# Tuning an antibody Fv against an Apple domain of plasma kallikrein

A surface that mixes hydrophobic and charged side chains poses two problems at once. A binder must cover the nonpolar groups closely, yet offer partners to any charges that it strips of water. This site on an Apple domain of human plasma kallikrein is such a surface, with aromatic and aliphatic residues lying among lysines, arginines and carboxylates. All structures and outcomes described here come from computation, not from experiment.

Target sequence: CHRDIYKGVDMRGVNFNVSKVSSVEECQKRCTSNIRCQFFSYATQTFHKAEYRNNCLLKYSPGGTPTAIKVLSNVESGFSLKPC

Starting Fv: VH: EVQLVESGGGLVQPGGSLRLSCAASGFTVSDSEMNWVRQAPGKGLEWVGEITDYFGIVTTHYAESVKGRFTISRDDSKNSLYLQMNSLKTEDTAVYYCARIGIPYGSGGDPNPNMAPWGQGTTVTVSS VL: DIVMTQTPLSLSVTPGQPASISCKSSQSLLLSNGSSSFNWVLQKPGQSPQRLIYELSNRASGVPDRFSGSGSGTDFTLKISRVEAEDVGVYYCMQQNNSLTFGQGTKLEIK

Structure prediction before any mutation:
């Protein structure tokens, strides 16, 4: 069970849903409620490109974990809380 | 060492086409905000367009003055950026720079993600 | 598009004296965390442009501490506390919030 929110990183995987949310906690809640979602990345309202601000990206991968971890400012990433 | 090298400039008639190339070394083009910026003789800098790859989503944007005529692409296997210029006009005469502008996507093997290199530029002259 | 307006367009400075360049954006560039997608770029004679200040006030690697950037949502200033001969060139302000736009440039010369 991984409850932590990891700041400054994009967790790469297969993106299957993109939606606007107002917080990283809401993004994690959406991932936890979605049977397909294993992890997510969230662009905060301070992301430097306006078009990406507040994007919640729900993701999965064949191995169940991110395929890469990329450093990216004003992005917060985390895991589904389903295992909790 | 981080480097960008432009090529492909030359003399072309109005209405013609030209393809510029930008070869990158020392960092990964697909992890970066890459831009084309031009400078007409004796004039200031003018943004031409960008290509980004945030979250695995490739996006391009263009200045209004070139929209519909210019296309930015990249070849990740060659770590290279391209600018396809069609329907060229005399006002497109400029030195064209490729540049890594913005906050770079960090990745394994990128020794300095805060570097914002510009190339040396390649000259395009559009005249009859 | 966000228009960036620089003043002055030309500046002649005695070595050792301070210099100040202003830039005004047509829209606010301030983010809720206090940062801004505002930058300064320098093009020295015969050279390609190079980054000088990023995200409002951060000096790029290798930029001397005599350069400082400041500003608010629409009004931005680059200061050089003591101008040196190597500082000659054209200074551009630039925003990245929505696409990219440059100011007209300010040519700095030594008197």
């Amino acid at each position: 069970c991984h409850r932590d929110i990891y700041k400054g990183v994009d967790m790469r995987g297969v993106n299957f849903n993109v939606s606007k949310v107002s917080s990283v906690e809401e993004c994690q809640k959406r991932c936890t409620s979605n049977i397909r979602c294993q992890f997510f990345s969230y662009a905060t309202q301070t992301f430097h490109k306006a078009e990406y601000r507040n994007n919640c990206l729900l993701k999965y991968s064949p191995g169940g974990t991110p395929t890469a971890i990329k450093v990216l400012s004003n992005v917060e990433s985390g895991f589904s809380l389903k295992p909790c | 060492e981080v480097q960008l090298v432009e090529s492909g400039g030359g003399l072309v008639q109005p209405g013609g086409s030209l393809r510029l190339s930008c070869a990158a070394s020392g960092f990964t083009v697909s992890d970066s905000e890459m831009n084309w910026v031009r400078q007409a003789p004796g004039k200031g800098l003018e943004w031409v367009g960008e290509i980004t790859d945030y979250f695995g989503i490739v996006t391009t944007h263009y200045a209004e003055s070139v929209k519909g005529r210019f296309t930015i692409s990249r070849d990740d296997s060659k770590n290279s950026l391209y600018l396809q210029m069609n329907s060229l006009k005399t006002e497109d005469t400029a030195v064209y720079y490729c540049a890594r502008i913005g906050i770079p996507y960090g990745s394994g093997g990128d020794p300095n993600p805060n570097m914002a290199p510009w190339g040396q530029g390649t000259t395009v002259t559009v005249s009859s | 598009d966000i228009v960036m307006t620089q003043t002055p367009l030309s500046l002649s400075v005695t070595p050792g004296q301070p210099a100040s360049i202003s830039c005004k954006s047509s829209q606010s560039l301030l983010l809720s965390n206090g940062s801004s997608s505002f930058n300064w770029v320098l093009q020295k004679p015969g050279q390609s442009p190079q980054r000088l200040i990023y995200e409002l006030s951060n000096r790029a690697s290798g930029v001397p501490d005599r350069f400082s950037g400041s500003g608010s949502g629409t009004d931005f200033t680059l200061k050089i506390s003591r101008v040196e001969a190597e500082d000659v060139g054209v200074y551009y302000c630039m925003q990245q919030n929505n696409s990219l736009t440059f100011g007209q440039g300010t040519k700095l010369e030594i008197k």

Residues are numbered sequentially along each chain, not by an antibody scheme. Those marked heavy or light belong to the binder.

In the starting complex, heavy Y54 and F55 of CDR-H2 cover a patch that includes target F47, Y52 and L72. Heavy E33 and E50 form salt bridges with target K49, and heavy D31 pairs with target K70. CDR-H3 lies against the target's strands, while the light chain meets loop residues Q45, T46 and R53 of the target. Each mutant is made from the running best, initially this design, and compared with it.

## Heavy F55D

Heavy F55D is predicted to diminish binding severely and is discarded. The CDR-H2 phenylalanine nestles among target A43, F47, Y52, L57, L72 and V75, also touching D10 and S41, while its backbone hydrogen-bonds to target N15. The mutant has no reliable modelled pose, so its contacts cannot be described. The likely cause is the loss of a large nonpolar ring, compounded by a negative charge in hydrophobic surroundings near target D10.

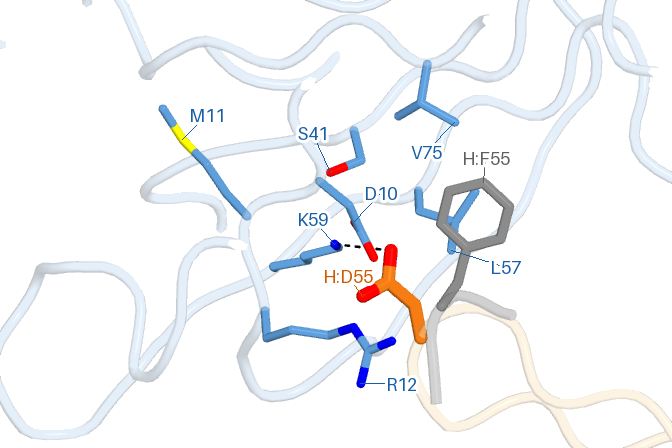
Heavy F55D, with the old side chain in gray, the new one in orange, and target residues including D10, S41, L57 and V75 in blue. These views use one predicted model apiece and draw its polar contacts as dashes; a bond that most other predictions lack is treated as absent in the text.

## Heavy Y105E

This CDR-H3 mutation is predicted to be neutral, and it is not kept. The tyrosine hydrogen-bonds to target D10 and R12 and rests against target K70 and L72, whereas glutamate only grazes target S73. Elsewhere, heavy T59 and G106 lose their hydrogen bonds, but heavy D53 gains a salt bridge with target R12 and new backbone hydrogen bonds appear. These gains may offset the missing ring.

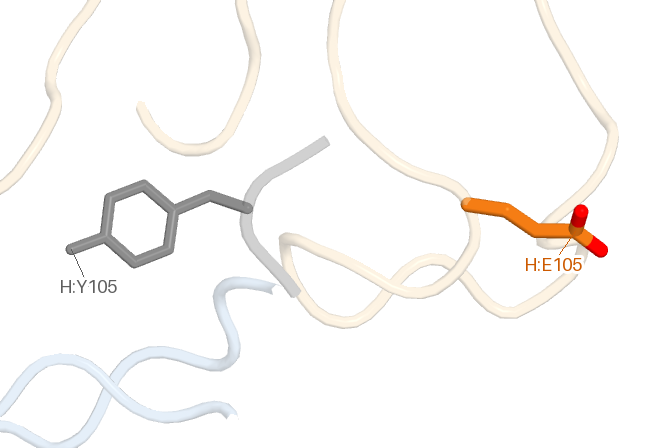
Heavy Y105E, with the old binder overlaid on the new pose and no target residue near enough to show.

## Light L31W

The light L31W mutant is expected to be a weaker binder, so leucine stays. In CDR-L1, light L31 and N33 both lean on target T46. Tryptophan contacts target H48 instead, and light N33 also loses its hold on T46. The bulky indole seems to fit this loop less well, despite new backbone hydrogen bonds between CDR-H3 and target V71.

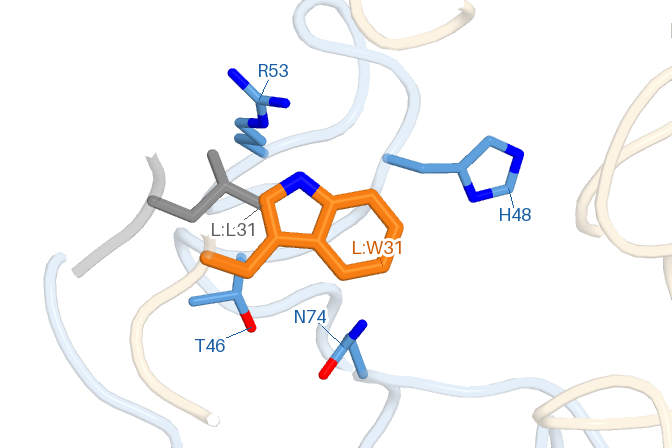
Light L31W beside target T46, H48, R53 and N74.

## Heavy S107E

Heavy S107E is predicted to be deleterious, though with some doubt, and is set aside. Neither residue at this CDR-H3 position makes much contact: serine brushes target K70, and glutamate brushes target V71. The neighbouring heavy G106 loses its backbone hydrogen bond to V71, but that also happens in the neutral heavy Y105E mutant, so the contacts give no clear explanation.

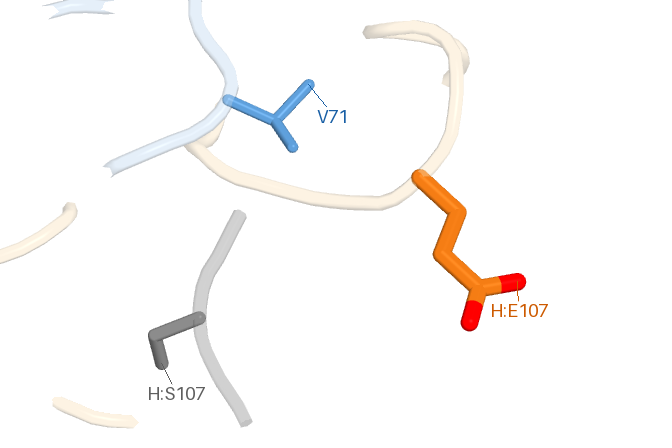
Heavy S107E near target V71, with the old binder superimposed on the new pose.

## Heavy T59I

Isoleucine at this CDR-H2 position is predicted to be tolerated, with no gain, and threonine is retained. Both side chains are β-branched, but threonine hydrogen-bonds to Y52 in the target's helix, while isoleucine lies against it. The salt bridge from heavy D31 to target K70 disappears as the CDR-H3 backbone gains hydrogen bonds to target S73. The exchanges appear to balance.

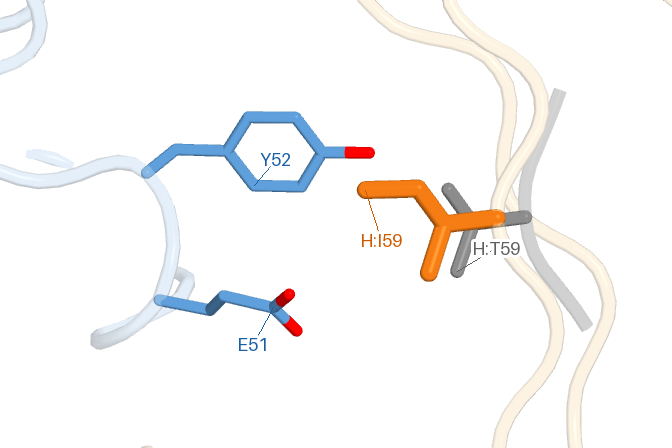
Heavy T59I next to target E51 and Y52.

## Light S32G

Light S32G is predicted to be neutral, leaving the running best unchanged. Removing the CDR-L1 hydroxyl costs a hydrogen bond to target Q45, and glycine scarcely reaches target T46. Light L31 also leaves T46, while heavy Y54 and Y105 add contacts. A hydrogen bond can be worth little when water is able to replace it, which may be the case here.

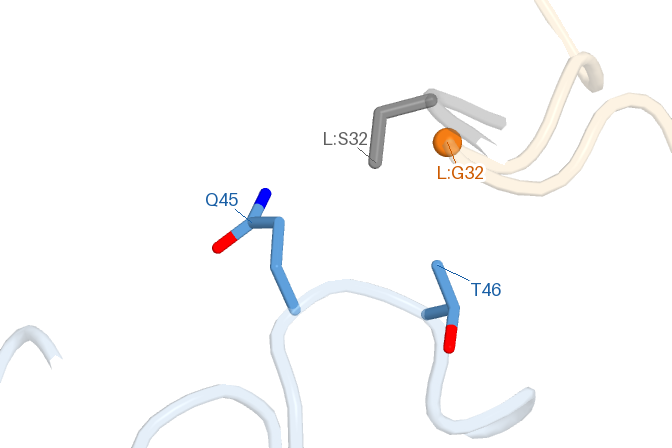
Light S32G alongside target Q45 and T46.

## Light N97E

Light N97E is predicted to boost binding, and this mutant becomes the running best. The CDR-L3 asparagine offers target R53 a hydrogen bond from an uncharged amide. Glutamate forms a salt bridge with that arginine, and its backbone hydrogen-bonds to the backbone of target A50. The backbone of light Q96 also gains a hydrogen bond to target K49. A carboxylate complements a guanidinium group in both charge and geometry, and the pairing plausibly helps seat the whole loop.

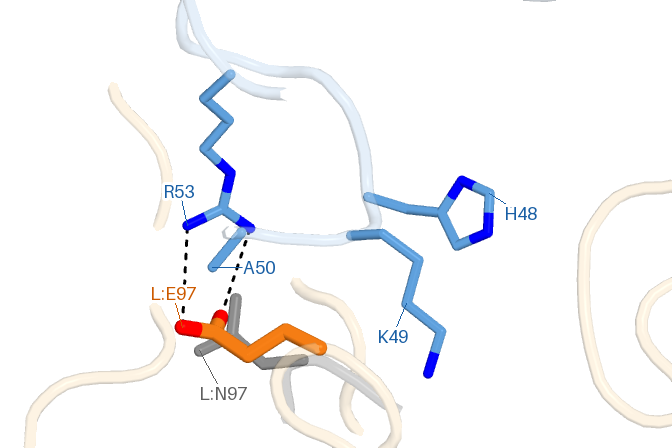
Light N97E with target H48, K49, A50 and R53.

## Heavy S107D

Added to light N97E, heavy S107D is predicted to be neutral and is not carried forward. Serine only skims target V71, and aspartate finds no lasting partner. With almost no contact to lose and none gained, the new charge appears to contribute nothing.

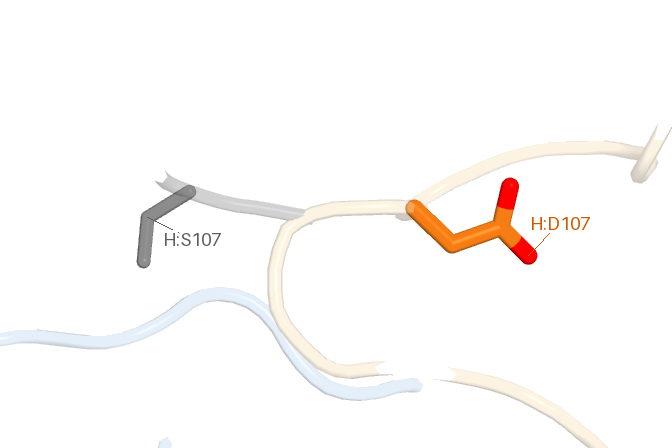
Heavy S107D, with the old binder placed on the new pose and no target residue within drawing range.

## Heavy Y105H

This mutation is predicted to be slightly beneficial and joins light N97E in the running best. Tyrosine's hydrogen bonds to target D10 and R12 are lost, along with its contacts with target K70 and L72. The smaller histidine ring settles against target H48 instead. The contacts alone do not explain a gain, although this result and the neutral heavy Y105E both suggest that the tyrosine's interactions are dispensable.

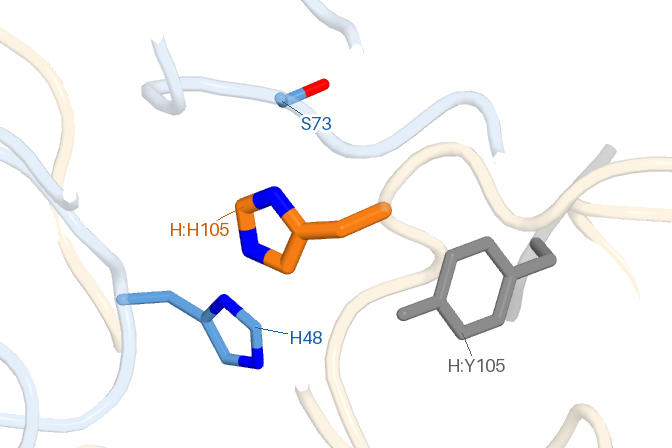
Heavy Y105H near target H48 and S73, with the old binder overlaid on the new pose.

## Heavy G56Q

Heavy G56Q is predicted to be slightly advantageous, so the running best now carries heavy G56Q/Y105H and light N97E. Glycine, next to heavy F55 in CDR-H2, hardly reaches target R12. Glutamine lies along that arginine and hydrogen-bonds to the backbone of target G13. Its length and terminal amide seem to suit this polar spot, outweighing a lost contact between heavy F55 and target S41.

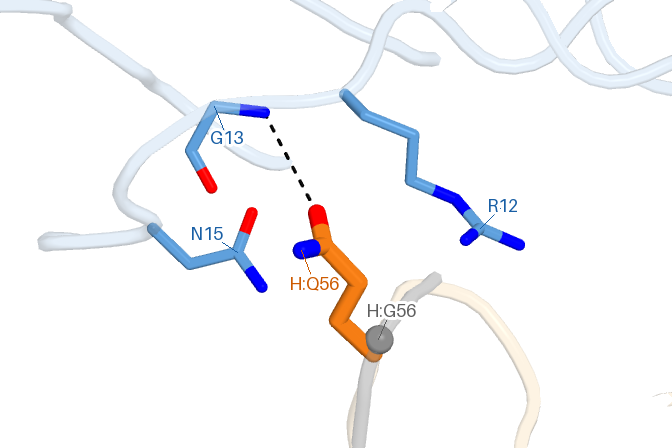
Heavy G56Q beside target R12, G13 and N15.

## Heavy G106Y

The heavy G106Y mutant is expected to be neither a stronger nor a weaker binder, and glycine remains. The CDR-H3 glycine makes only glancing contact with target S73, whereas tyrosine rests on target K70. Heavy D31 gains a salt bridge with target R12, and heavy T52 a hydrogen bond to target Y52. The added contacts bring no predicted advantage, perhaps because accommodating the ring has its own cost.

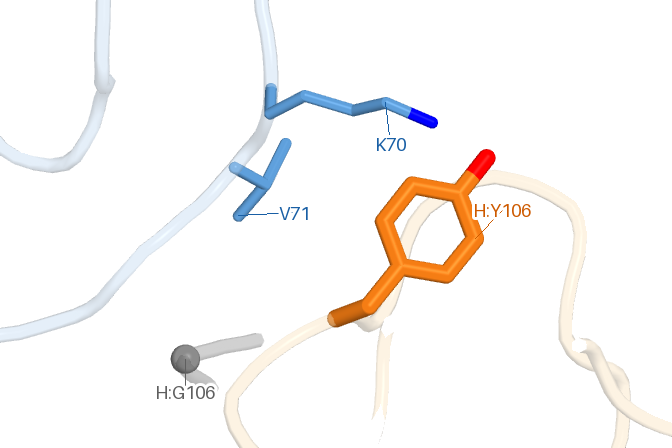
Heavy G106Y by target K70 and V71, with the old binder superimposed on the new pose.

## Light S32G with heavy G56Q/Y105H and light N97E

In this background, light S32G is again predicted to be neutral and is not adopted. The hydrogen bond to target Q45 goes, and glycine has no persistent contact. Heavy Y54 releases target H48 and heavy H61 loses its hydrogen bond to target E51, while heavy T52, heavy H105 and light L30 gain contacts. The same outcome in two backgrounds suggests that the serine hydroxyl is optional.

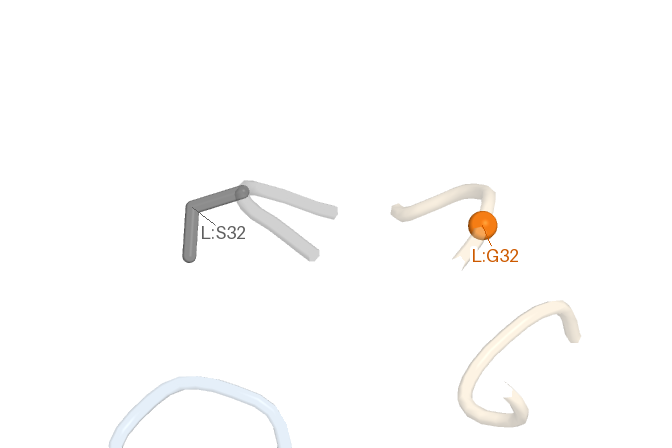
Light S32G, with the old binder laid over the new pose and no target residue close enough to appear.

## Heavy G106T

Threonine at heavy position 106 is predicted to be tolerated but no better, so the running best stands. Glycine's faint contact with target S73 gives way to a side chain resting on target L72. Heavy H105 now meets target H48, among other gains, while heavy H61 loses its hydrogen bond to target E51. As with tyrosine, the interface seems to adjust without net profit.

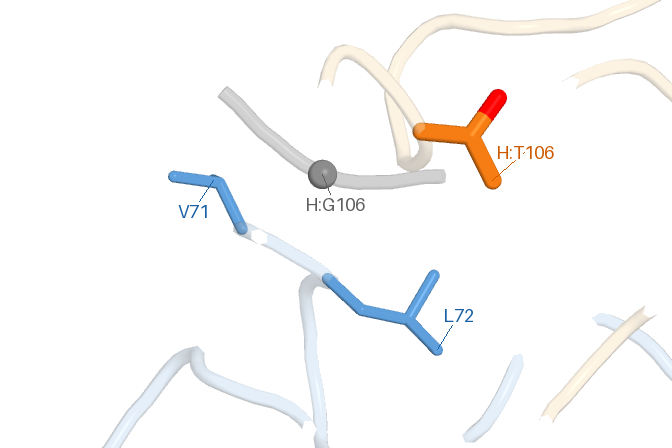
Heavy G106T near target V71 and L72, with the old binder overlaid on the new pose.

## Heavy G106L

Heavy G106L is predicted to be highly damaging and is rejected. Glycine lies at the fringe of target S73, and the leucine mutant cannot be placed on the target with confidence, so contacts offer no explanation. Neither bulk alone nor a strict need for glycine fits, because tyrosine and threonine are both tolerated. Leucine may favor a different CDR-H3 conformation, but that is conjecture.

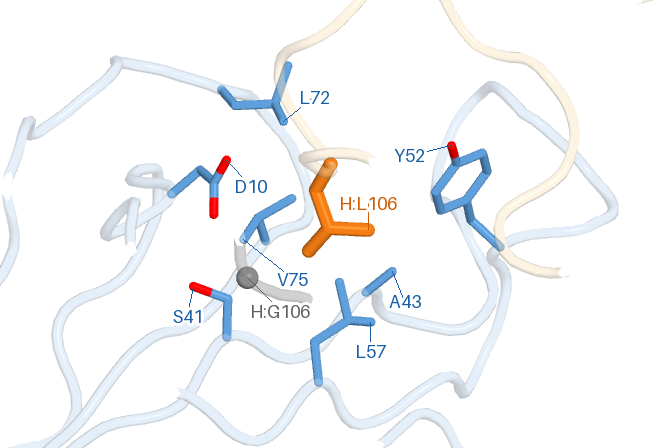
Heavy G106L with target residues including D10, Y52, L57 and L72, the old binder being superimposed on the new pose.

## Light E97Y

The light E97Y mutant is expected to be a far weaker binder, and glutamate is kept. Glutamate lies against target R53, pairs with its charge and shares a backbone hydrogen bond with target A50. Tyrosine merely brushes target H48 and R53. Farther away, heavy E33 loses its salt bridge with target K49 and heavy Q56 leaves target R12 and G13, suggesting that the CDR-L3 contact helps position the heavy chain too.

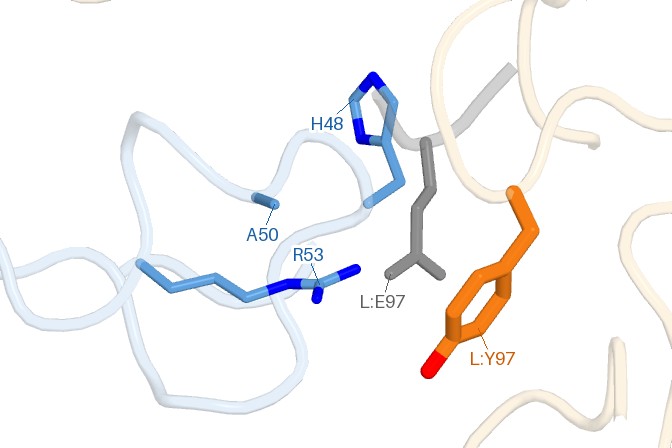
Light E97Y with target H48, A50 and R53.

## Light E97W

Tryptophan at the same position is predicted to be strongly deleterious and is discarded. An indole can in principle stack on arginine, but this one holds no stable contact with the target, and the links to target R53 and A50 vanish. Hydrogen bonds from heavy Q56 to target G13 and from heavy H61 to target E51 also break. New CDR-H2 contacts with target Y52 apparently cannot compensate.

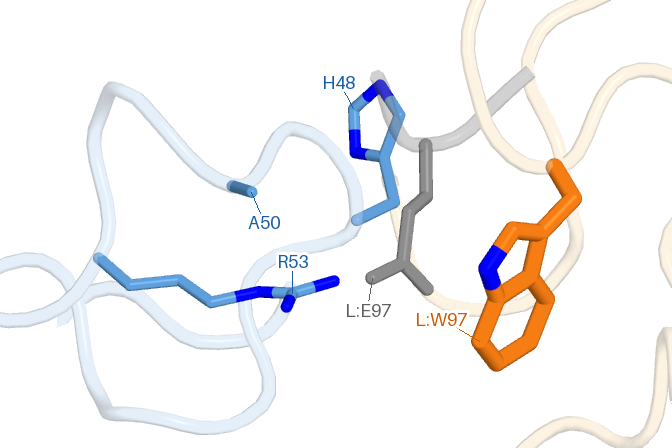
Light E97W shown with target H48, A50 and R53.

## Light E97L

Light E97L is predicted to diminish binding greatly, so the running best keeps its glutamate. Leucine only grazes target H48, replacing neither the salt bridge with target R53 nor the backbone bond to target A50. Heavy Q56 again loses target G13, and light L31 leaves target T46. Because leucine is much nearer to glutamate in size than the aromatics are, the missing carboxylate is a likelier common cause than bulk.

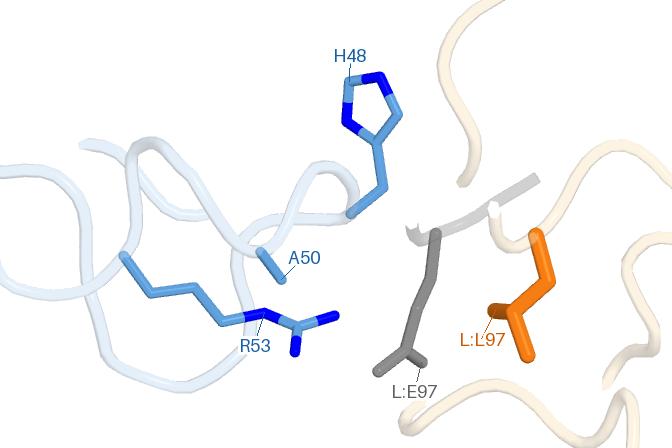
Light E97L in the vicinity of target H48, A50 and R53.

## Heavy G56Q/Y105H with light N97E

The best design of the series combines heavy G56Q/Y105H with light N97E. It is expected to be a far stronger binder than the starting Fv, and its interface is modelled with confidence. Light N97E gives the clearest predicted step, and each heavy-chain mutation adds a slight one.

Final Fv: VH: EVQLVESGGGLVQPGGSLRLSCAASGFTVSDSEMNWVRQAPGKGLEWVGEITDYFQIVTTHYAESVKGRFTISRDDSKNSLYLQMNSLKTEDTAVYYCARIGIPHGSGGDPNPNMAPWGQGTTVTVSS VL: DIVMTQTPLSLSVTPGQPASISCKSSQSLLLSNGSSSFNWVLQKPGQSPQRLIYELSNRASGVPDRFSGSGSGTDFTLKISRVEAEDVGVYYCMQQENSLTFGQGTKLEIK

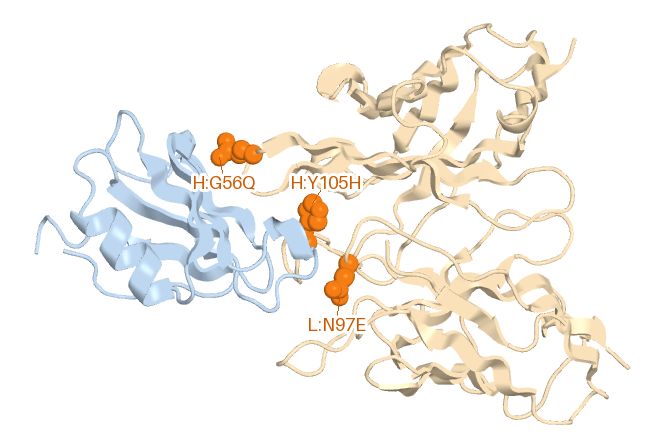
The whole final complex, with the target in pale blue, the binder in pale orange and the side chains that differ from the start as orange spheres.

## What the target asks of a binder

The predictions favor an aromatic anchor together with a well-placed negative charge. Heavy F55, flanked by heavy Y54, covers the hydrophobic patch around target F47, Y52, L57 and L72. At light position 97, glutamate pairs with target R53 and is preferred to asparagine, and greatly preferred to tyrosine, tryptophan or leucine. Heavy D31, E33 and E50 supply further carboxylates for target K70 and K49, although no mutant tests them directly.

Smaller predicted gains come from glutamine at heavy position 56, which reaches target R12 and G13, and from histidine at heavy position 105, which rests on target L72 in the final model. Heavy position 59 accepts threonine or isoleucine, and light position 32 accepts serine or glycine.

The predictions argue most strongly against aspartate in place of heavy F55, hydrophobic replacements for light E97, and leucine at heavy position 106. They also disfavor tryptophan at light position 31 and probably glutamate at heavy position 107. Despite the site's many basic residues, an added acid is predicted to help only where it finds a positive partner.